The binder covered the exposed edge and adjoining face of a β-sheet in its target, a DUF4286 domain-containing protein from Bacteroidota. An edge strand offers free backbone groups for hydrogen bonding, while a sheet face offers side chains to pack against.

Target sequence: MILYNVTTSLDPEIEEQWVSFMRDTHIPEVMATGFFIKSQLCRLLNEEDNGVTYAAQYYCVSLNQLEEYQEVAAPALREAVEKHFSGRYASFRTMLEIVE

Starting minibinder, 79 residues: SLPADHRYRLFELEVSGGDRTLTFDFGPGEVGPSDAQWDEIRAHLQRGVDANPAFRDIAKRLYPAIVAHMAKVAELSRR

Here is the predicted structure of the unmutated complex.
């Protein structure tokens, strides 16, 4: 099982709009690709962040499936986020293998 | 936060509106970015801020989140 983690820090002015877009549009579209079996959107709880950093987490059965997602589906989905929020966020992504 | 039994494998860093994503691939036994890779992370964030000063506060928040994430991955990898 592969965990695909996307952590995003936001301009505070777009937080509500970005969370609504993620919940109502983007995450549903990612799930509709059929590459992931589960998702969750989490807000980071730390003293330094002021509540404007989020983790979108997606569960994929294999690295091959996740690599295919990155090739065939991810570009359009990332472009959609960029079109709505360009210049207002930065993200880092990690891919972790669940070993237990 | 990460589940306790996860292993780190790949790192990508995107600054929106930028032309390039910074990518590292970590194999088994690698616990996180090297000193040179941390320099690249900081430089990538700085290039985003240089191109658009509005990223300054975003980069200031994201960098500690990267550090905390990678520290947790390293902790889990010591099992």
């Amino acid at each position: 099982m592969i965990l695909y983690n996307v952590t995003t820090s936001l301009d505070p002015e777009i937080e509500e709009q970005w969370v609504s877009f993620m919940r109502d549009t983007h995450i549903p579209e990612v799930m509709a690709t059929g590459f992931f079996i589960k998702s969750q959107l989490c807000r980071l709880l730390n003293e330094e962040d002021n509540g404007v950093t989020y983790a979108a987490q997606y569960y994929c059965v294999s690295l091959n499936q996740l690599e295919e997602y990155q090739e065939v589906a991810a570009p359009a989905l990332r472009e959609a986020v960029e079109k709505h929020f360009s210049g207002r966020y930065a993200s880092f992504r990690t891919m972790l293998e669940i070993v237990e | 936060s990460l589940p306790a039994d996860h292993r780190y494998r790949l790192f990508e860093l995107e600054v929106s509106g930028g032309d390039r994503t910074l990518t590292f691939d970590f194999g088994p036994g690698e616990v996180g970015p090297s000193d040179a890779q941390w320099d690249e992370i900081r430089a990538h964030l700085q290039r985003g801020v240089d191109a658009n000063p509005a990223f300054r506060d975003i980069a200031k928040r994201l960098y500690p989140a990267i550090v905390a994430h990678m520290a947790k991955v390293a902790e889990l990898s010591r099992r």

All structures and effects on binding described here came from computational prediction, not from laboratory measurement.

At the start, the binder's first strand paired with the target's edge, Glu12 opposite target Arg93, Glu14 opposite target Ser91 and Ser16 opposite target Tyr89. Its second helix lay across the sheet, with Leu62, Ile66 and His69 gathered around target Phe92. Each variant was made from the current lead, initially this design, and compared with it. Mutations were carried forward only when a variant became the lead.

## Variant 1

Against the target, Ile66Tyr and Arg79Tyr made for a far worse predicted binder. On the helix, Tyr66 still touched target Phe92 and also reached Thr94, while loop position 79 lost its faint contact with target Val99. Binder Arg61 also lost a hydrogen bond to the backbone of target Leu10. A bulky ring may have unsettled the helix, though neither mutation was tested alone.

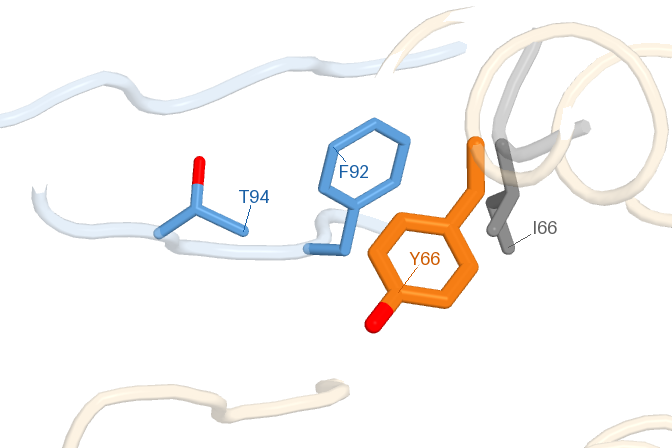
Ile66Tyr beside target Phe92 and Thr94, with the old side chain gray, the new one orange and target residues blue. In every panel, a dashed line is a polar contact in that particular model; some don't hold up in repeat predictions, and the text doesn't count them.

## Variant 2

With Arg61Lys and Leu62Ile in place, predicted binding was stronger than for the current lead. Lys61 gave up the hydrogen bond to target Leu10 and lay against target Asp49 and Val52. Ile62 kept target Ser9, Ala90 and Phe92, exchanged Ser91 for Thr7 and Thr8, and hydrogen-bonded to Ser9 through its backbone. The β-branched side chain may have fitted the sheet better, but its share of the gain was not isolated. This variant became the lead.

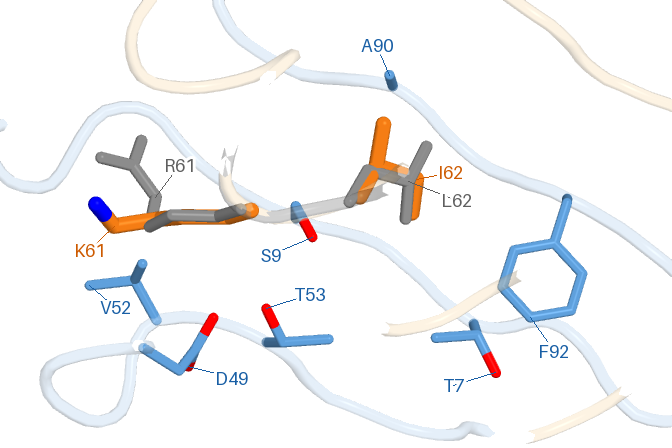
Leu62Ile and Arg61Lys with target Thr7, Ser9, Asp49, Val52 and Phe92.

## Variant 3

With Arg9Thr and Phe11Ile, the modelled binder appeared to hold the target less tightly. In the strand, position 9 lost a marginal contact with target Met95, and Ile11 touched target Phe92 as phenylalanine had. Losing aromatic surface may have mattered, but the contacts changed too little to explain the result.

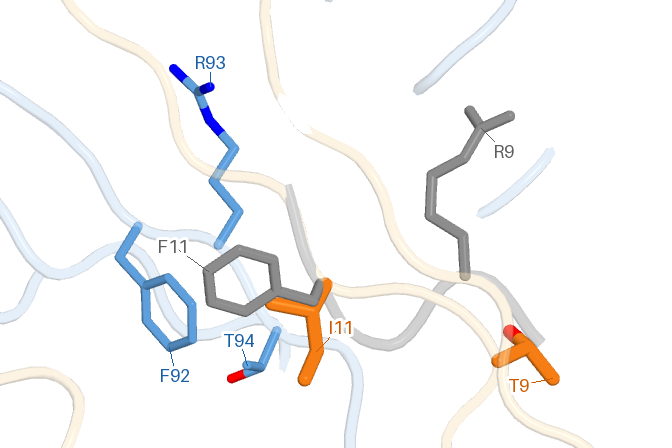
Phe11Ile and Arg9Thr with target Phe92, Arg93 and Thr94.

## Variant 4

When Ile62His was made, recognition of the target was predicted to deteriorate sharply. Ile62 had rested on the patch around target Ser9, Ala90 and Phe92, whereas the histidine variant could not be placed reliably on the target. A polar ring probably suited this close-packed site poorly.

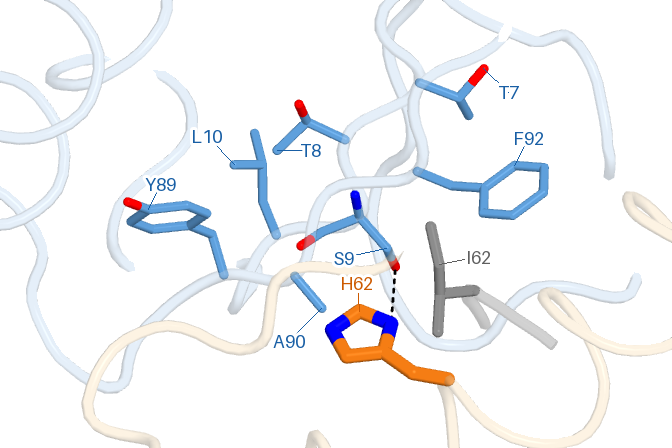
Ile62His with target Thr7, Ser9, Ala90 and Phe92.

## Variant 5

His6Lys, Glu14Tyr and Ile62Lys made computed binding much weaker. Lys6, in a loop, gained a salt bridge to target Glu67. Tyr14 hydrogen-bonded to target Glu82 but lacked the former salt bridge to target Arg93. The binder shifted, and Lys62 left the sheet patch for target Gly51. Together with variant 4, this suggested that position 62 needed a nonpolar side chain, although the other mutations may have contributed.

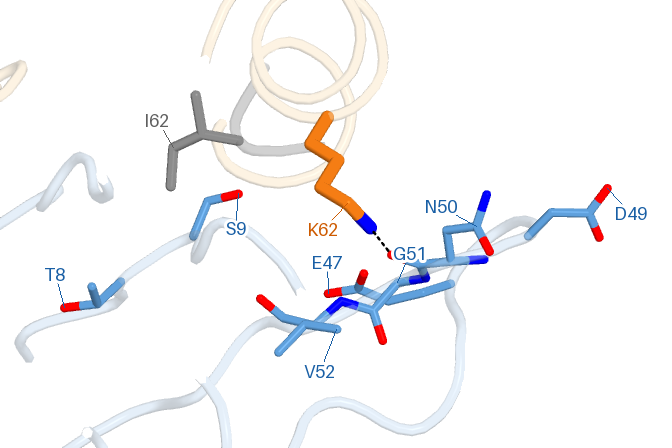
Ile62Lys with target Ser9, Asp49, Gly51 and Val52.

## Variant 6

Once Glu12Ile, Ile58Tyr and Met70Gly were in the sequence, expected affinity was far lower. Position 12 lost its salt bridges to target Arg78 and Arg93 and moved opposite Met95 as the binder shifted. Ile58 had spanned target Ser9 to Asp11 and Arg88 to Ala90, but Tyr58 retained only target Tyr89. Met70 had merely grazed target Thr94, yet glycine tends to destabilize a helix. Any of the three could have been costly.

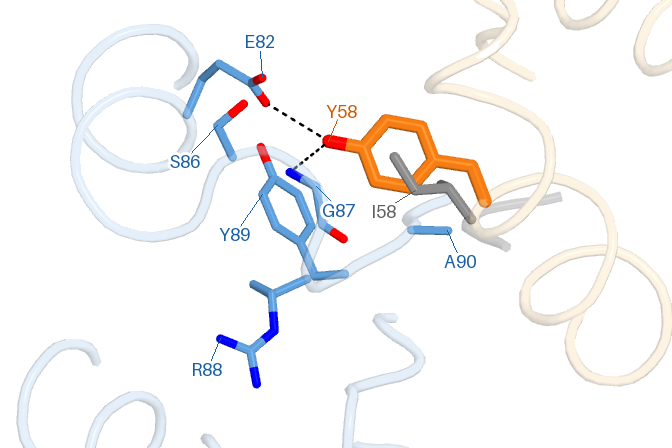
Ile58Tyr near target Arg88, Tyr89 and Ala90, with the old binder laid onto the new pose.

## Variant 7

Ser16Glu made for a far better binder against the target, according to the prediction. Ser16 had hydrogen-bonded to the backbone of target Gly87, Arg88 and Tyr89. Glu16 instead paired with target Ser91 and formed a salt bridge to Arg93, so the strand's register, its alignment along the target's edge, had slid by two residues.

Binder Glu12 lost its salt bridge to target Arg78, and binder Phe11 left target Phe92. In return, the binder's N-terminus engaged target Gln57, Leu96 and Ile98. The gain plausibly came from this whole rearrangement more than from one charge pair. This variant became the lead.

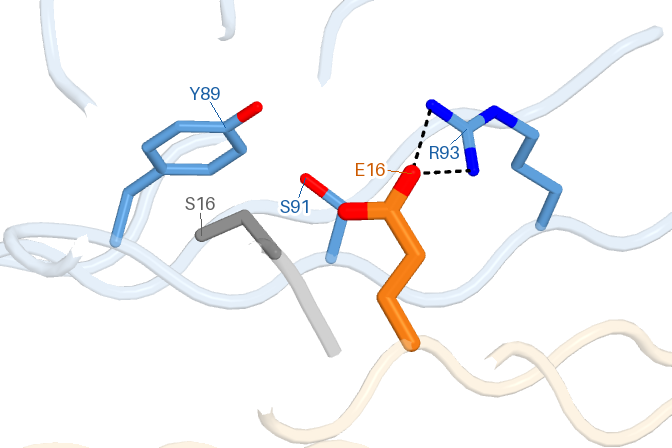
Ser16Glu near target Tyr89, Ser91 and Arg93, with the old binder laid onto the new pose.

## Variant 8

With Glu12Val in place, predicted binding was about the same as for the current lead. Both residues paired with the backbone of target Met95 and leaned against that residue. In this register, position 12 apparently had no need of a charge. The lead kept Glu12.

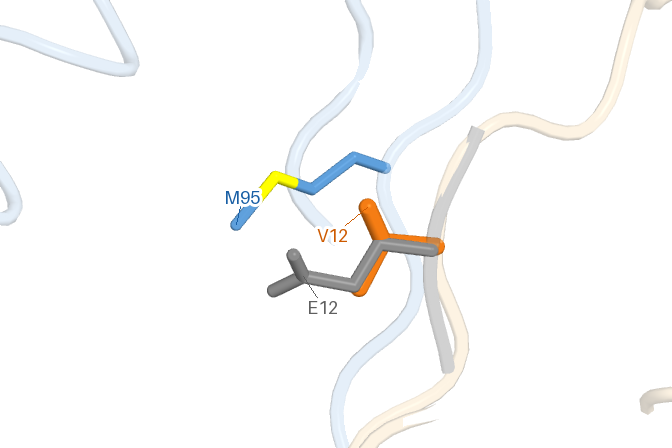
Glu12Val beside target Met95.

## Variant 9

With His69Phe and Val73Met, the modelled binder appeared to bind much less tightly. On the helix, Phe69 kept histidine's packing partners and added target Leu96, but could not hydrogen-bond to target Thr94. Met73 only brushed target Leu96, against which valine had sat. Either the missing bond or the poorer fit of larger side chains could have been responsible.

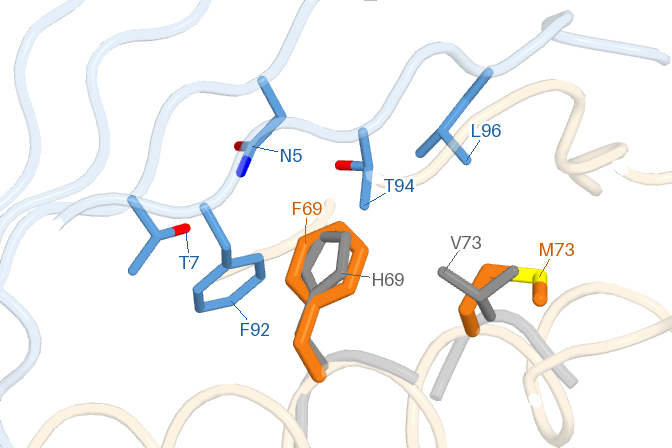
His69Phe and Val73Met with target Asn5, Phe92, Thr94 and Leu96.

## Variant 10

When Lys61Glu and Ala65Thr were made, recognition was predicted to continue essentially unaltered. Glu61 left target Val52 for Ser9 and Gly51 and hydrogen-bonded to target Thr53, but approached the like charge of target Asp49. Thr65 firmed up a slight contact with target Phe92. Gains and repulsion may have cancelled, and neither mutation was kept.

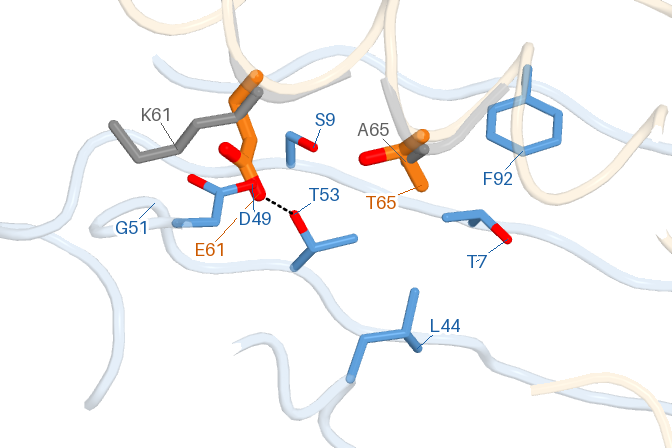
Lys61Glu and Ala65Thr with target Ser9, Asp49, Thr53 and Phe92.

## Variant 11

Arg9Asn made computed binding far weaker. Arg9 had paired with the backbone of target Glu97, whereas Asn9 hardly reached target Met95 and Leu96. The N-terminal contacts gained in variant 7 disappeared, and binder Phe11 returned to target Phe92, suggesting a slide toward the earlier register. Asparagine favors strands less than arginine does, which may be how a side-chain change undid a backbone bond.

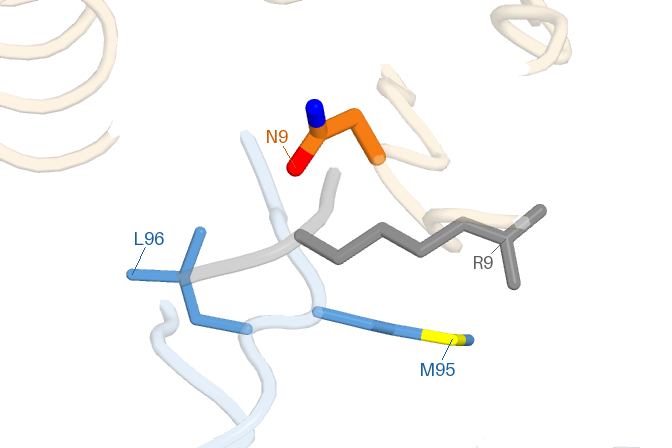
Arg9Asn near target Met95 and Leu96, with the old binder laid onto the new pose.

## Variant 12

Once Glu14Asp and Lys61Trp were in the sequence, expected affinity was much lower. The shorter Asp14 kept a salt bridge to target Arg93 but lost the one to Arg78, and its backbone partner reverted from target Arg93 to Ser91. Trp61 left target Val52 and spread over Leu10, Pro12, Asp49 and Gly51. A poor result again accompanied the old register and lost N-terminal contacts, though either mutation could have driven the slide.

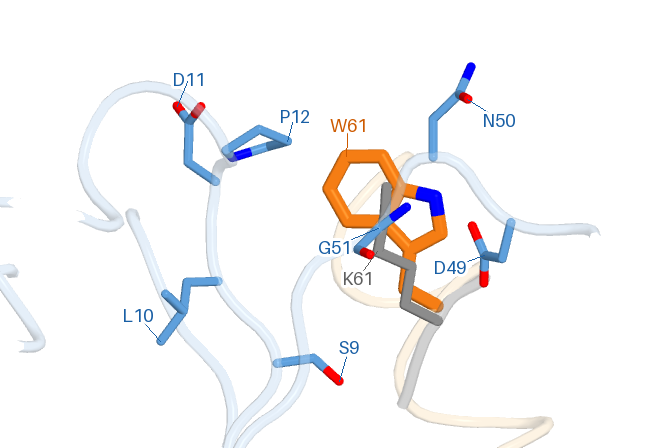
Lys61Trp with target Leu10, Pro12, Asp49 and Gly51.

## Variant 13

Against the target, Phe11Leu, Gly17Val and Lys61Arg made for a better predicted binder. Leu11 preserved the contacts with target Leu63, Met95 and Glu97. Val17 reached target Ala90, where glycine had had no stable partner. The restored Arg61 traded target Val52 for Pro12 and Gly51 and regained its hydrogen bond to the backbone of target Leu10. Elsewhere, binder Arg9 gained a salt bridge to target Glu97. The strand seemed better secured at both ends, but no single mutation could be credited. This variant became the lead.

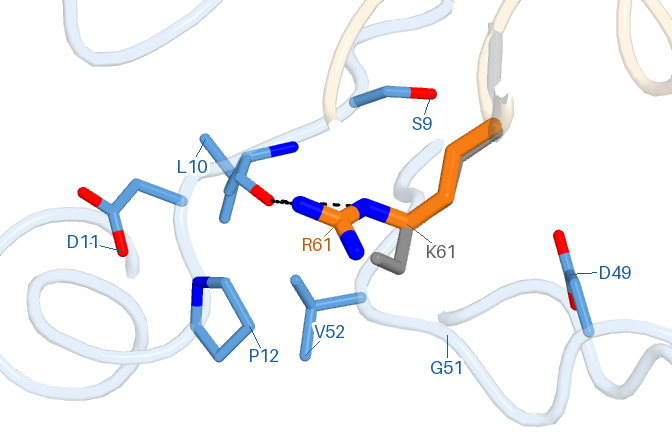
Lys61Arg with target Leu10, Pro12, Gly51 and Val52.

## Variant 14

With Val17Met, Arg61Tyr and His69Thr in place, predicted binding roughly matched that of the current lead. Met17 still met target Ala90, and Tyr61 lay along target Pro12, Asn50 and Gly51 without arginine's hydrogen bond. Thr69 touched only target Phe92. The hydrogen bond to target Thr94 thus seemed dispensable here, making side-chain fit the likelier explanation for variant 9. The lead stayed as it was.

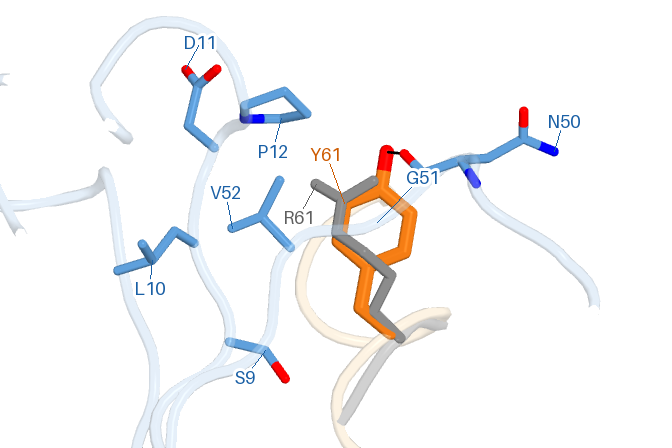
Arg61Tyr with target Pro12, Asn50 and Gly51.

## Variant 15

With Glu12Ala, Phe55Tyr and Arg61Ser, the modelled binder appeared to bind about as tightly. Ala12 held on to target Met95, and Tyr55, on the helix, added a hydrogen bond to the backbone of target Gly87. Ser61 made only glancing contacts, so arginine's were either modest in value or compensated for. None of these mutations was kept.

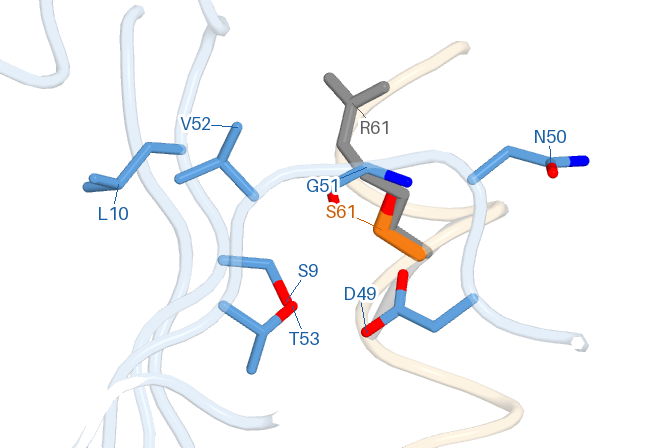
Arg61Ser with target Ser9, Asp49, Gly51 and Thr53.

## Variant 16

When Glu12Ala and Glu16Ser were made, predicted recognition remained much the same. Ala12 again stayed on target Met95. Ser16 still paired with target Ser91 and replaced the salt bridge to Arg93 with a hydrogen bond. The register therefore survived without the glutamate that had introduced it, perhaps because other contacts now held the strand, or because Ala12 could not form the old register's salt bridges. The lead was unchanged.

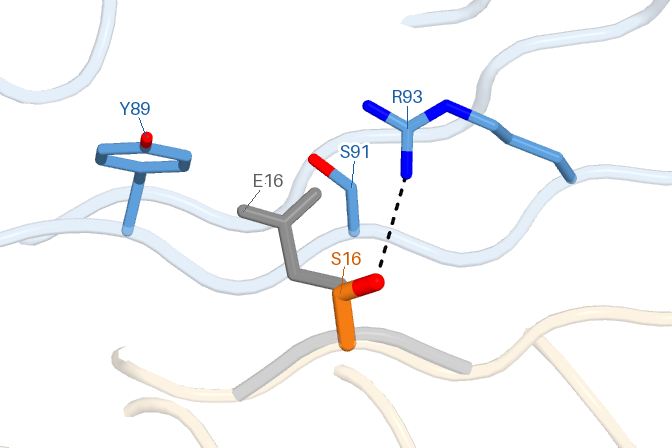
Glu16Ser with target Tyr89, Ser91 and Arg93.

## Variant 17

Leu2Asn made no real difference to computed binding. This loop position lost its contact with target Leu96, and binder Ser1 lost its hydrogen bond to target Gln57. The very tip of the N-terminus apparently contributed little. The lead kept Leu2.

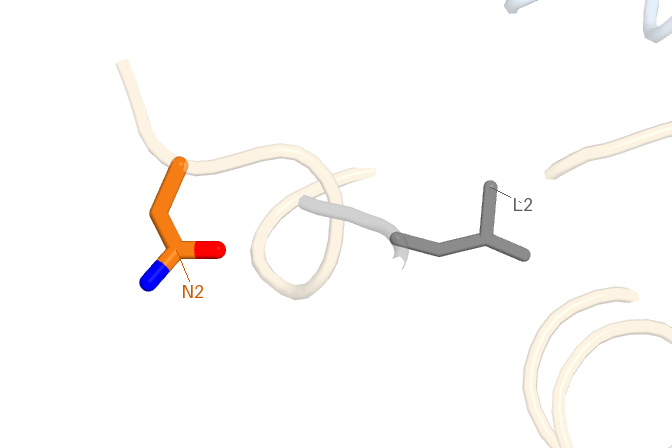
Leu2Asn, with the old binder laid onto the new pose and no target residue near enough to draw.

## Variant 18

Once Tyr8Leu and Glu12Ser were in the sequence, expected affinity was about unchanged. In the strand, Leu8 kept target Ile98 but lost Leu3 and Leu96, while Ser12 retained only backbone pairing with target Met95. Binder Pro3 settled against target Leu3 and Ile98, possibly standing in for the lost ring. Neither mutation was kept.

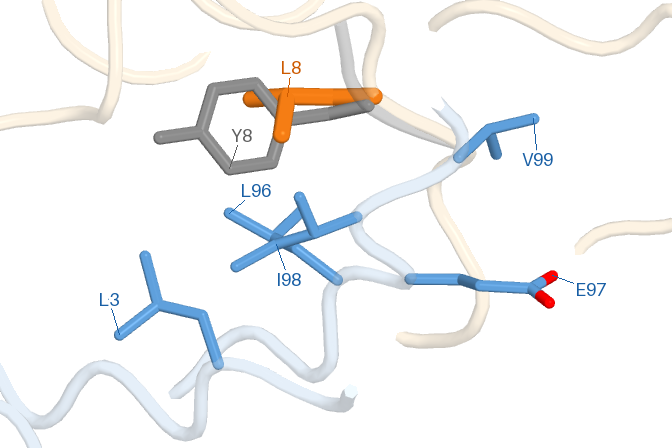
Tyr8Leu with target Leu3, Leu96 and Ile98.

## What the predictions favored

The best design overall was variant 13, predicted to bind far better than the start and with a confidently modelled interface. It carried Phe11Leu, Ser16Glu, Gly17Val and Leu62Ile, position 61 having returned to arginine.

Final sequence: SLPADHRYRLLELEVEVGDRTLTFDFGPGEVGPSDAQWDEIRAHLQRGVDANPAFRDIAKRIYPAIVAHMAKVAELSRR

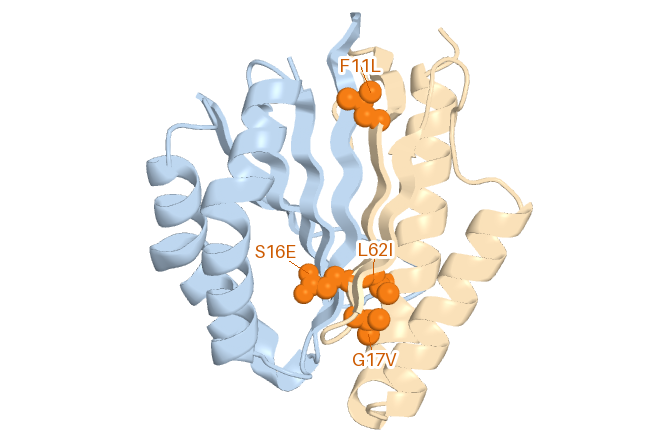
The final complex, with the target pale blue, the binder pale orange and side chains that differ from the start as orange spheres.

Above all, the predictions favored a binder strand paired along the target's edge from Ser91 to Glu100. This register placed binder Arg9 against target Glu97, a hydrophobic residue at 11 against target Leu63 and Met95, and binder Glu14 by target Arg78 and Arg93. Glutamate at 16 brought the register about, although it later proved replaceable, and valine or methionine at 17 covered target Ala90.

On the binder's helix, the favored designs had isoleucines at 58, 62 and 66, covering the sheet from target Ser9 to Phe92, followed by histidine or threonine at 69 and valine at 73. Binder positions 2, 8, 12 and 61 accepted varied chemistry while the register held. The predictions argued against a polar residue at 62, asparagine at 9 and changes that let the strand slip back. Less certainly, because they came with other mutations, aspartate at 14 and larger aromatic rings at 58, 66 or 69 were also best avoided.